Client: What is the target, and where is its site?

Consultant: It is a sigma-70 factor, a bacterial protein that directs RNA polymerase to promoters, from an unclassified Bacteroidota. The site is largely helical, mixing hydrophobic and charged side chains.

Client: The target sequence is: MPEIQDYNLAIQIKEGNKQAFDRLFLKYFNPLYRYAFNLCKNKAIAEDSVQQTFIKIWKNTRSIPTDIAIGKILFTYTHNQMIDELRKENARKKYEDSLIQNSAIYTFEENKEDKQRTKAIIESAIDKLPEKSKEIFRLAKQEGLTHDEIAEYLKISPKTVENQLGNAYKKLREYLNPYKEIL

The starting minibinder is: MSFVERVIEYGRRFLGDDDDSPEMQFVIRSAEILSRILSEEDKRNLLEVLEESKEIQDVVMWIRVFLYFFQ

Computed backbone of the complex, before any changes:
Amino acid sequence: MPEIQDYNLAIQIKEGNKQAFDRLFLKYFNPLYRYAFNLCKNKAIAEDSVQQTFIKIWKNTRSIPTDIAIGKILFTYTHNQMIDELRKENARKKYEDSLIQNSAIYTFEENKEDKQRTKAIIESAIDKLPEKSKEIFRLAKQEGLTHDEIAEYLKISPKTVENQLGNAYKKLREYLNPYKEIL
Amino acid sequence: MSFVERVIEYGRRFLGDDDDSPEMQFVIRSAEILSRILSEEDKRNLLEVLEESKEIQDVVMWIRVFLYFFQ
């Protein structure tokens, strides 16, 4: 089973097993790369961010939590490394200029108060989701996992993932409807 | 029909050809951005929720939900 396999890999990696680390790398490199590249549109930064993620995992093997899925940890590290790499590159100015013209990739041209209000309303609605739907929705939208990756991570069928996402959209429509004119 | 054209069509369903309205400008701009950042699965999901829209505010709401995770 994929989830048992990931749990076993995490345990073996905590014990210093290089072959288990290599298997984790092979499993997650492409999903992590696709996630980073879709956000930054920079092949070199995406590749480096994934590599730095695995370096960080290997340097901190004893600290790997086994009560959190390793995939979630990997996506979180990759996101943070991508942001750090963007800040380090002299292309940071060009990226900021591109963000001004493509502001909707990360933010729209709204004042901070409107942006924070919209964020709070949407976050509150997501927090009201039933726990299973909320987890699946966040993995799909915040962590960028495909339905098959979510199914593998949570040990459920892809059909269950689809059903839970559909339920999440129905609930969000209900929760957001009173606020739609101020969003 | 492309994803961009489909999203714009949902906006025009409620606003007609009034591309100058703030809501329609938001839909047009957001369609281009979403086409670049959404997975194919998320593009399908957006179009499904947009199909159920009853007014332009529903369209704007869903676009904001899908954009929220990239901000």
């Amino acid at each position: 089973m994929p989830e048992i396999q990931d749990y076993n890999l995490a345990i073996q990696i905590k014990e210093g097993n290089k072959q288990a680390f290599d298997r984790l790398f092979l499993k997650y490199f492409n999903p992590l790369y696709r996630y980073a590249f879709n956000l930054c549109k920079n092949k070199a930064i995406a590749e480096d961010s994934v590599q730095q993620t695995f370096i960080k995992i290997w340097k901190n093997t004893r600290s790997i939590p086994t009560d959190i899925a390793i995939g979630k940890i990997l996506f979180t590290y990759t996101h943070n490394q991508m942001i750090d790499e963007l800040r380090k590159e002299n292309a940071r100015k060009k990226y900021e200029d591109s963000l001004i013209q493509n502001s909707a990739i990360y933010t729209f041209e709204e004042n901070k108060e409107d942006k924070q209000r919209t964020k709070a309303i949407i976050e509150s609605a997501i927090d009201k989701l039933p726990e299973k739907s909320k987890e699946i929705f966040r993995l799909a939208k915040q962590e960028g996992l495909t339905h098959d990756e979510i199914a593998e991570y949570l040990k459920i069928s892809p059909k269950t993932v689809e059903n839970q996402l559909g339920n999440a959209y129905k609930k969000l429509r209900e929760y957001l409807n009173p606020y739609k004119e101020i969003l | 029909m492309s994803f961009v054209e489909r999203v714009i069509e949902y906006g025009r369903r409620f606003l007609g050809d009034d591309d100058d309205s703030p809501e329609m400008q938001f839909v047009i701009r957001s369609a281009e951005i979403l086409s670049r950042i959404l997975s194919e699965e998320d593009k399908r999901n957006l179009l499904e929720v947009l199909e159920e829209s009853k007014e332009i505010q529903d369209v704007v709401m869903w676009i904001r939900v899908f954009l929220y995770f990239f901000q």

Consultant: Every structure and effect on binding here comes from computation, not experiment. Each trial makes swaps in the parent sequence, the best binder so far.

Client: Does the I37T, E41S variant enhance binding?

Consultant: No, predicted binding falls sharply. Binder I37 only grazes target N38, while E41 hydrogen-bonds to the backbone of target H147. The variant has no reliable placement, so the cause is unclear.

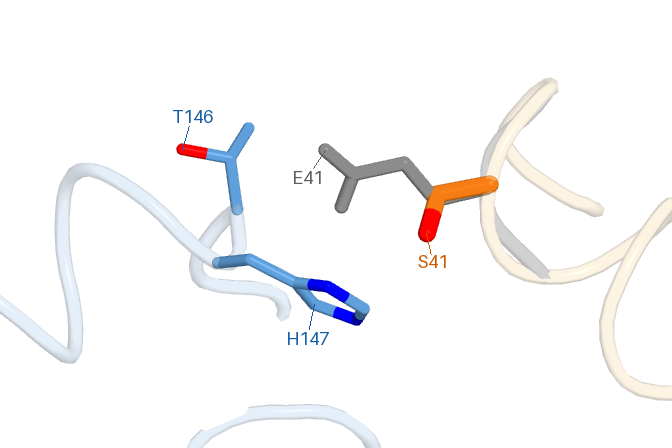
E41S overlaid on the parent's pose near target T146 and H147, with the old side chain gray, the new orange and target residues blue. The close-ups each come from a single predicted structure, whose polar contacts are dashed; a bond that most other predictions lack is treated as absent in the text.

Client: Following E41K and R64H, how does the binder compare with its parent?

Consultant: It binds worse in the model. K41 loses the hydrogen bond to target H147. In helix 4, H64 gives up arginine's salt bridge to target E110 and hydrogen bond to L183, gaining contact with T118 and I122. The lost polar bonds may outweigh that packing.

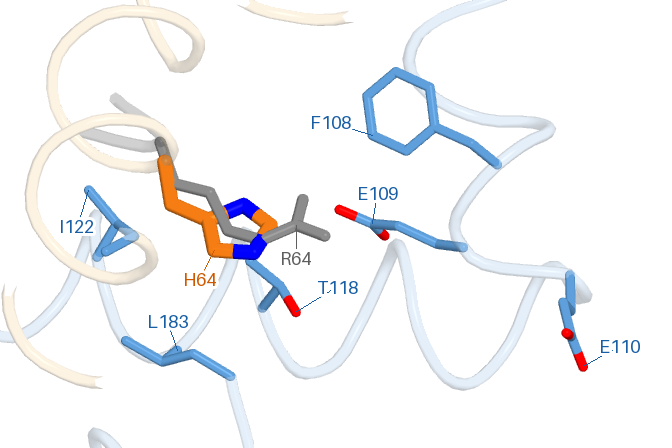
R64H near target E110, T118, I122 and L183.

Client: Can I33F with F70Y be regarded as beneficial?

Consultant: Yes, the prediction improves, and both enter the parent sequence. The contacts don't explain it: position 33, in helix 2, leaves target I105, and neither new ring touches the target consistently.

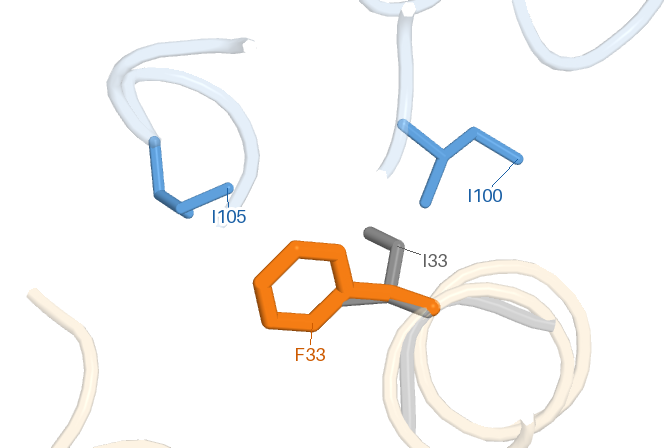
I33F near target I100 and I105, with the old binder overlaid on the new pose.

Client: Do R64F and L67I improve binding?

Consultant: No, computed binding is much worse, with no dependable pose. Phenylalanine cannot form binder R64's salt bridge, now with target E109, though the swap at 67, which has no steady contact, may also matter.

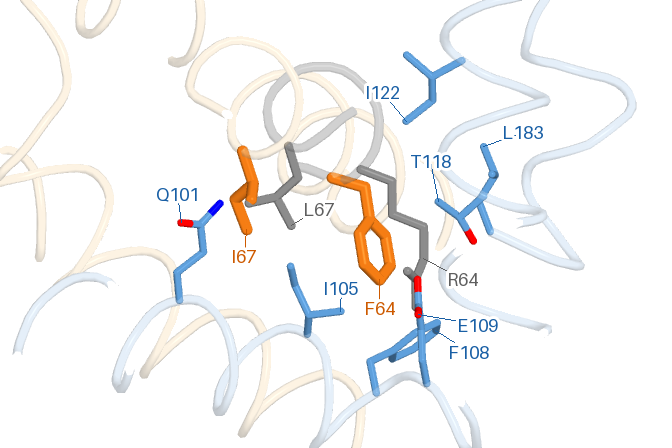
R64F and L67I near target F108, E109 and L183.

Client: Are R36E and V49L expected to increase affinity?

Consultant: Yes, an increase is expected, and both are kept. The binder shifts: position 36 trades target S98 for A91 and a backbone hydrogen bond with R87. In helix 3, L49 stays against target Y169. Binder P22 and Q25 gain contacts too, so better seating of helix 2 may contribute.

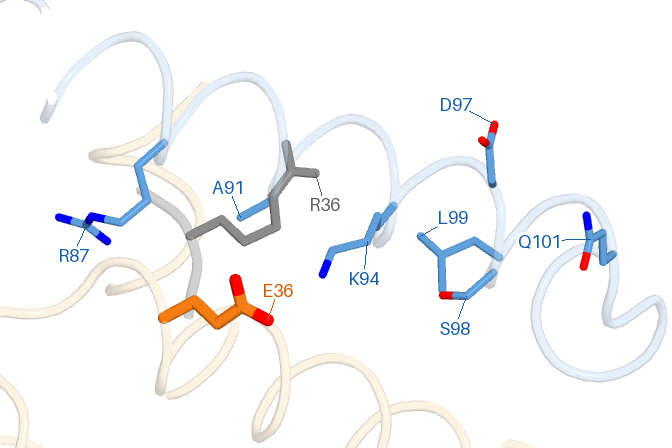
R36E near target R87, A91 and S98.

Client: Does the E23Q, F66W variant enhance binding?

Consultant: No, predicted binding is essentially unaltered, so the parent stays. Q23 still meets target F108. The larger W66 keeps target Y169 and adds K141, but binder N45 loses Y169, perhaps cancelling the gain.

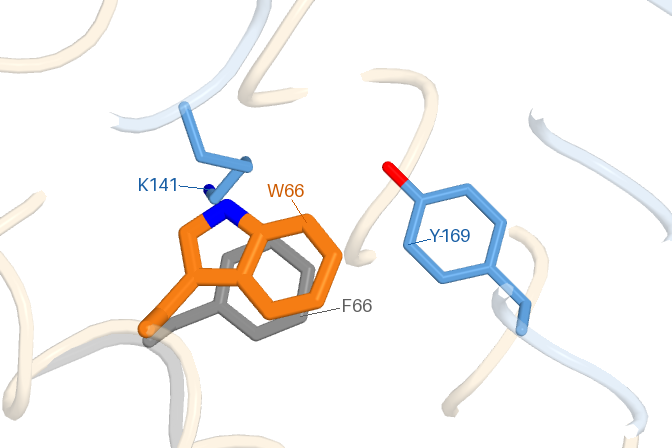
F66W near target K141 and Y169.

Client: How does the binder compare following P22Y and E41T?

Consultant: It binds comparably in the model. Y22 keeps target A104 but loses F108. T41 touches target H147 without glutamate's hydrogen bond, suggesting that bond is dispensable.

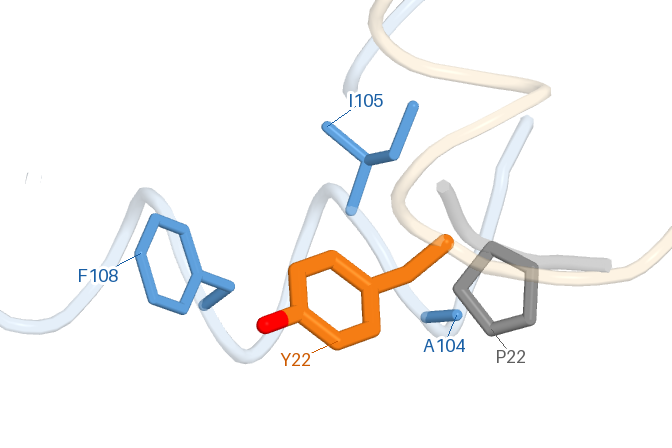
P22Y near target A104, I105 and F108.

Client: Can E41Q with L49F be considered beneficial?

Consultant: No, it is predicted to be highly detrimental. Q41 loses target H147. F49 adds target R173 to Y169, but binder W62 and F69 lose hydrophobic contacts with target L172 and I126. The bulkier ring may disturb the neighboring packing.

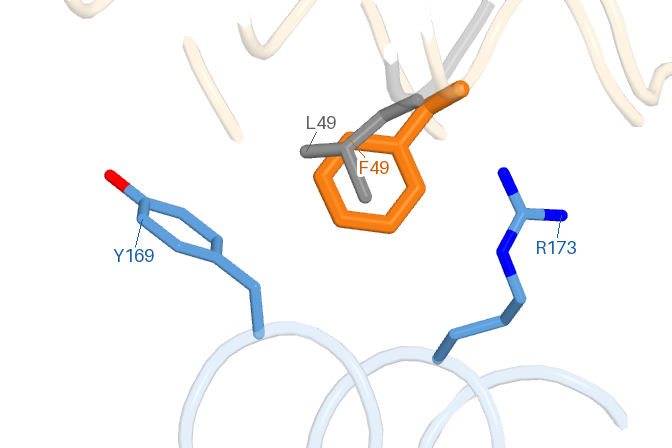
L49F near target Y169 and R173.

Client: Do E36D and E41N improve binding?

Consultant: No, they compute as roughly neutral. The shorter D36 loses target A91 but retains the backbone hydrogen bond with R87, which needs no particular side-chain length. N41 only brushes target H147.

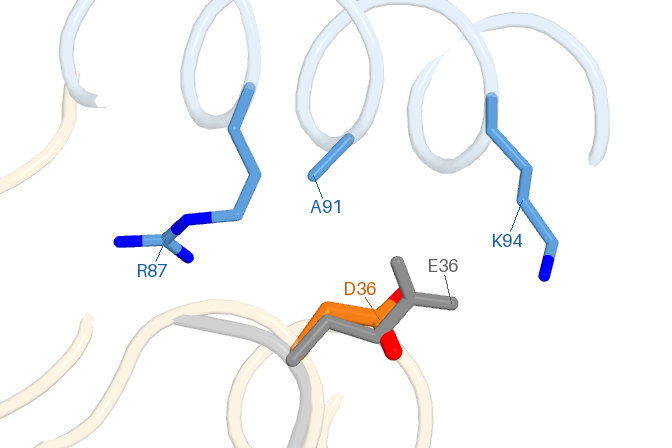
E36D near target R87, A91 and K94.

Client: Should F26I and F33K increase affinity?

Consultant: No, a large decrease is expected. In the current parent, F26 rests against target F108 and E109, and F33 against A91, R92 and Y95. Neither replacement holds a steady contact, and the binder shifts. The rings probably help seat helix 2 in this pose.

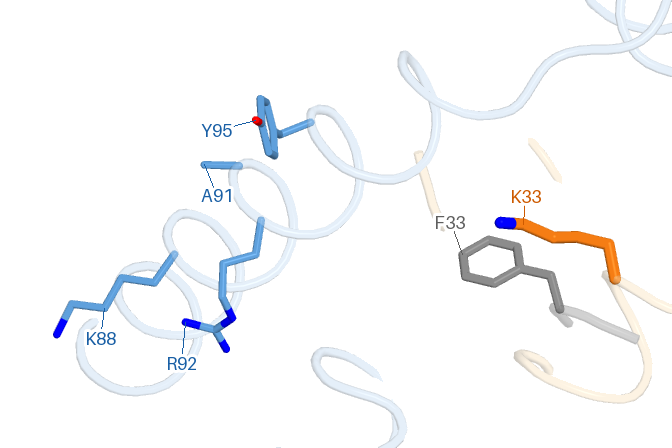
F33K near target A91, R92 and Y95.

Client: Does the F26Y, Y68L variant enhance binding?

Consultant: No, modelled binding hardly changes. Y26 preserves the ring's contacts. In helix 4, L68 loses the hydrogen bond to target E123 but keeps K119 and I122, so nonpolar packing may matter more there than the hydroxyl.

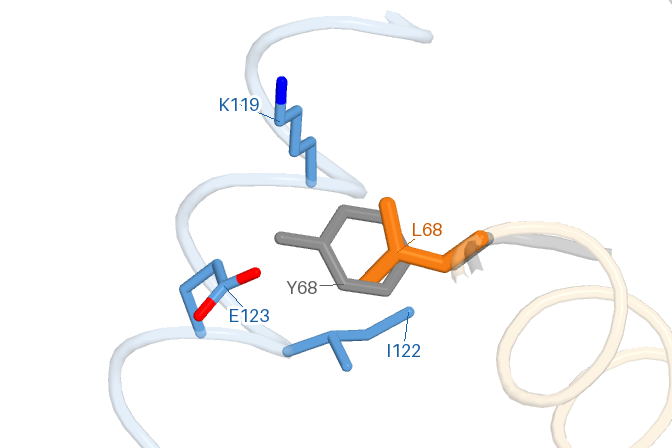
Y68L near target K119, I122 and E123.

Client: Following I37L and R64Y, how does the binder compare?

Consultant: Predicted binding is comparable. L37 adds target A91 to K88. Y64 gives up the salt bridge with target E109 but lies against F108, T118, I122 and L183. Arginine therefore seems replaceable, though the contacts don't explain why this pair fares better than those containing H64 or F64.

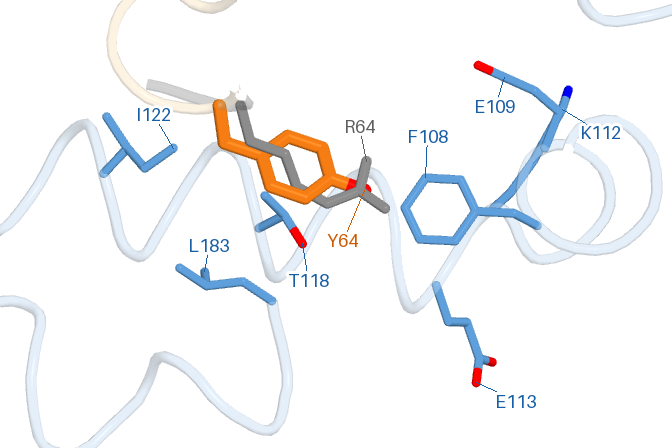
R64Y near target F108, E109, T118, I122 and L183.

Client: Can F33L with D58N be regarded as beneficial?

Consultant: No, it is strongly detrimental in the model. L33 keeps the same target partners. In helix 4, neutral N58 exchanges the salt bridge with target K180 for a hydrogen bond to N177. The lost charge is a plausible cause, but it is not isolated.

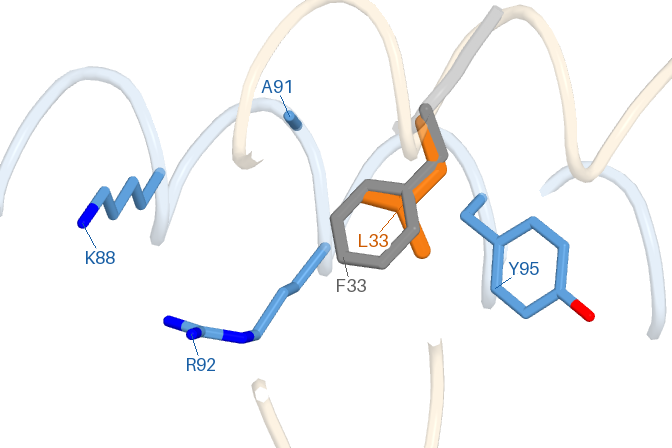
F33L near target A91, R92 and Y95.

Client: Do D42W and D58W improve binding?

Consultant: No, they make predicted binding far worse. W42 reaches target A140 and L165, and W58 spreads over R173, L176, N177 and K180. Yet the aspartates' salt bridges to target K141 and K180 vanish. Extra bulk apparently cannot replace charge pairing here.

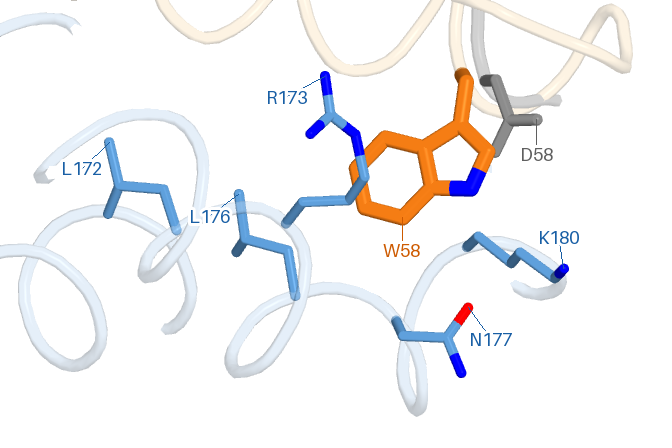
D58W near target R173, L176, N177 and K180.

Client: Are R29S and E41I expected to increase affinity?

Consultant: No, a decrease is expected. S29 still meets target Y95, though serine offers less surface than arginine. I41 nearly loses target H147, but so does the tolerated N41, leaving the cause uncertain.

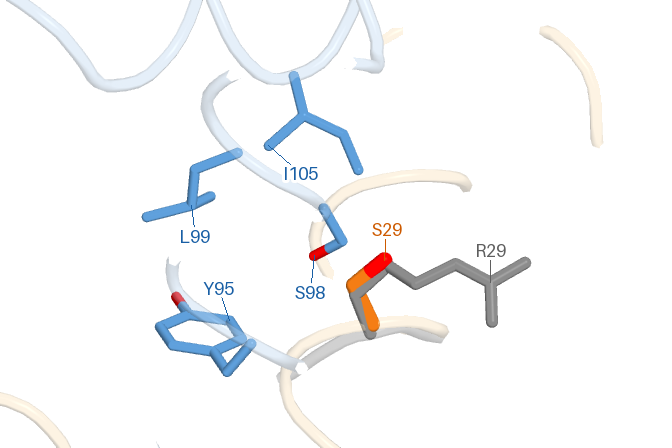
R29S near target Y95, S98 and L99.

Client: Does the R29Y, I37S variant enhance binding?

Consultant: No, it reduces computed binding. Y29 leaves target Y95 for S98 and N102, the small S37 loses K88, and binder E36 loses its contacts too. Helix 2 seems less securely seated.

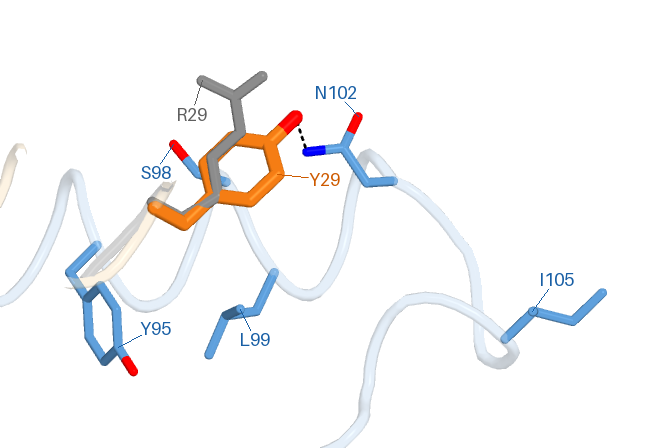
R29Y near target Y95, S98 and N102.

Client: Following N45E and F69P, how does the binder compare?

Consultant: It is predicted to bind better, and both swaps are carried forward. In helix 3, N45 simply touches target Y169, whereas E45 adds a salt bridge to K141 and hydrogen bonds to H147 and Y169. In the terminal loop, P69 gives up target I126 and F137, keeps K141 and adds Q142. The binder shifts, and its Y68 takes over target I126. The new polar network is a likely contributor, though the swaps come together.

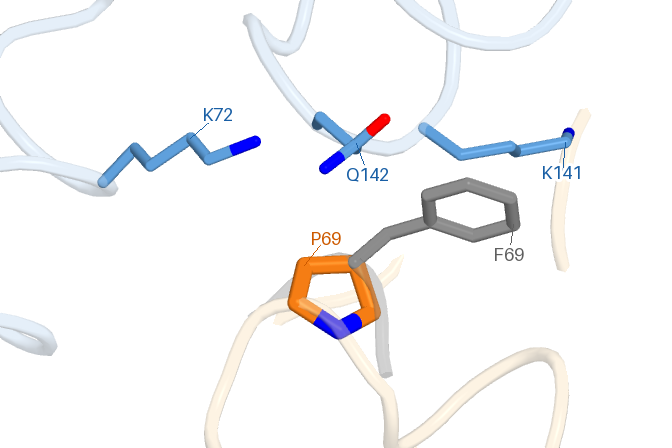
F69P near target K72, K141 and Q142, with the old binder overlaid on the new pose.

Client: Can F26R with Q57E be considered beneficial?

Consultant: No, it is inconsequential in the prediction. F26 has no steady contact in this parent, while R26 reaches target T107 and F108 and pairs with E110, without evident net benefit. E57, like glutamine, touches target K180 and E181 without a salt bridge.

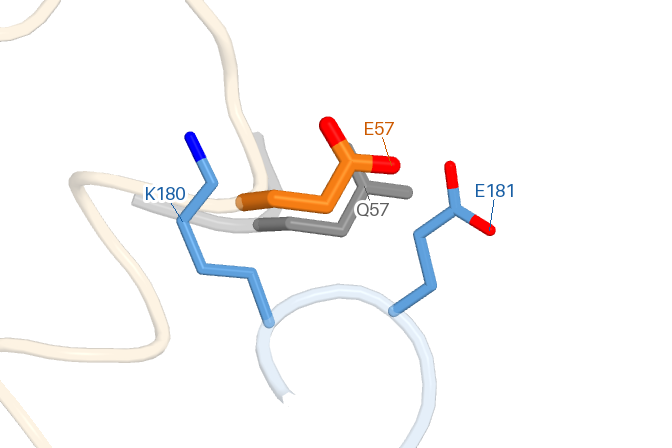
Q57E near target K180 and E181.

Client: Which design is best overall?

Consultant: The one carrying I33F, R36E, N45E, V49L, F69P and F70Y. It has a confidently modelled interface and is predicted to bind far better than the start.

Its sequence is: MSFVERVIEYGRRFLGDDDDSPEMQFVIRSAEFLSEILSEEDKRELLELLEESKEIQDVVMWIRVFLYPYQ

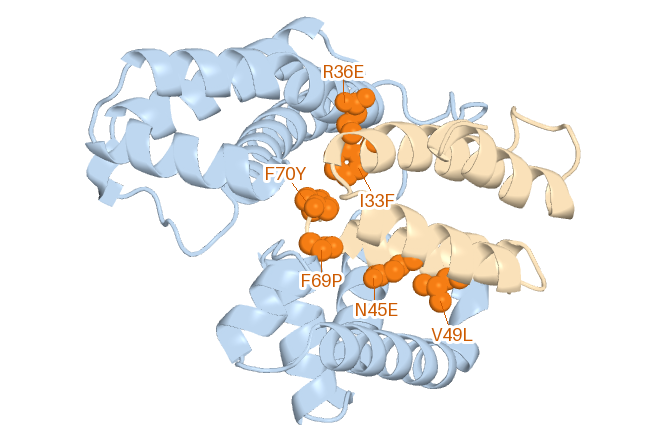
The final complex, with the target pale blue, the binder pale orange and side chains that differ from the start as orange spheres.

Client: What does this target want from a binder?

Consultant: The predictions favor acidic side chains around a hydrophobic center, carried mainly by binder helices 3 and 4. Binder D42 and E45 pair with target K141, E52 with R173, and E55 and D58 with K180. Binder L49, W62 and F66 surround target Y169, M61 covers L176 and L183, and Y68, or a leucine, supplies packing against K119 and I122.

Binder position 64 tolerates tyrosine, and 41 threonine or asparagine, although other variants at both fare poorly. Helix 2 is sensitive in earlier poses but makes no steady contact in the final one.

With swaps always paired, individual blame is tentative. Still, the predictions argue against removing the acids at binder positions 42 and 58, enlarging L49 to phenylalanine, replacing R29 or F33, or putting small polar residues at 37.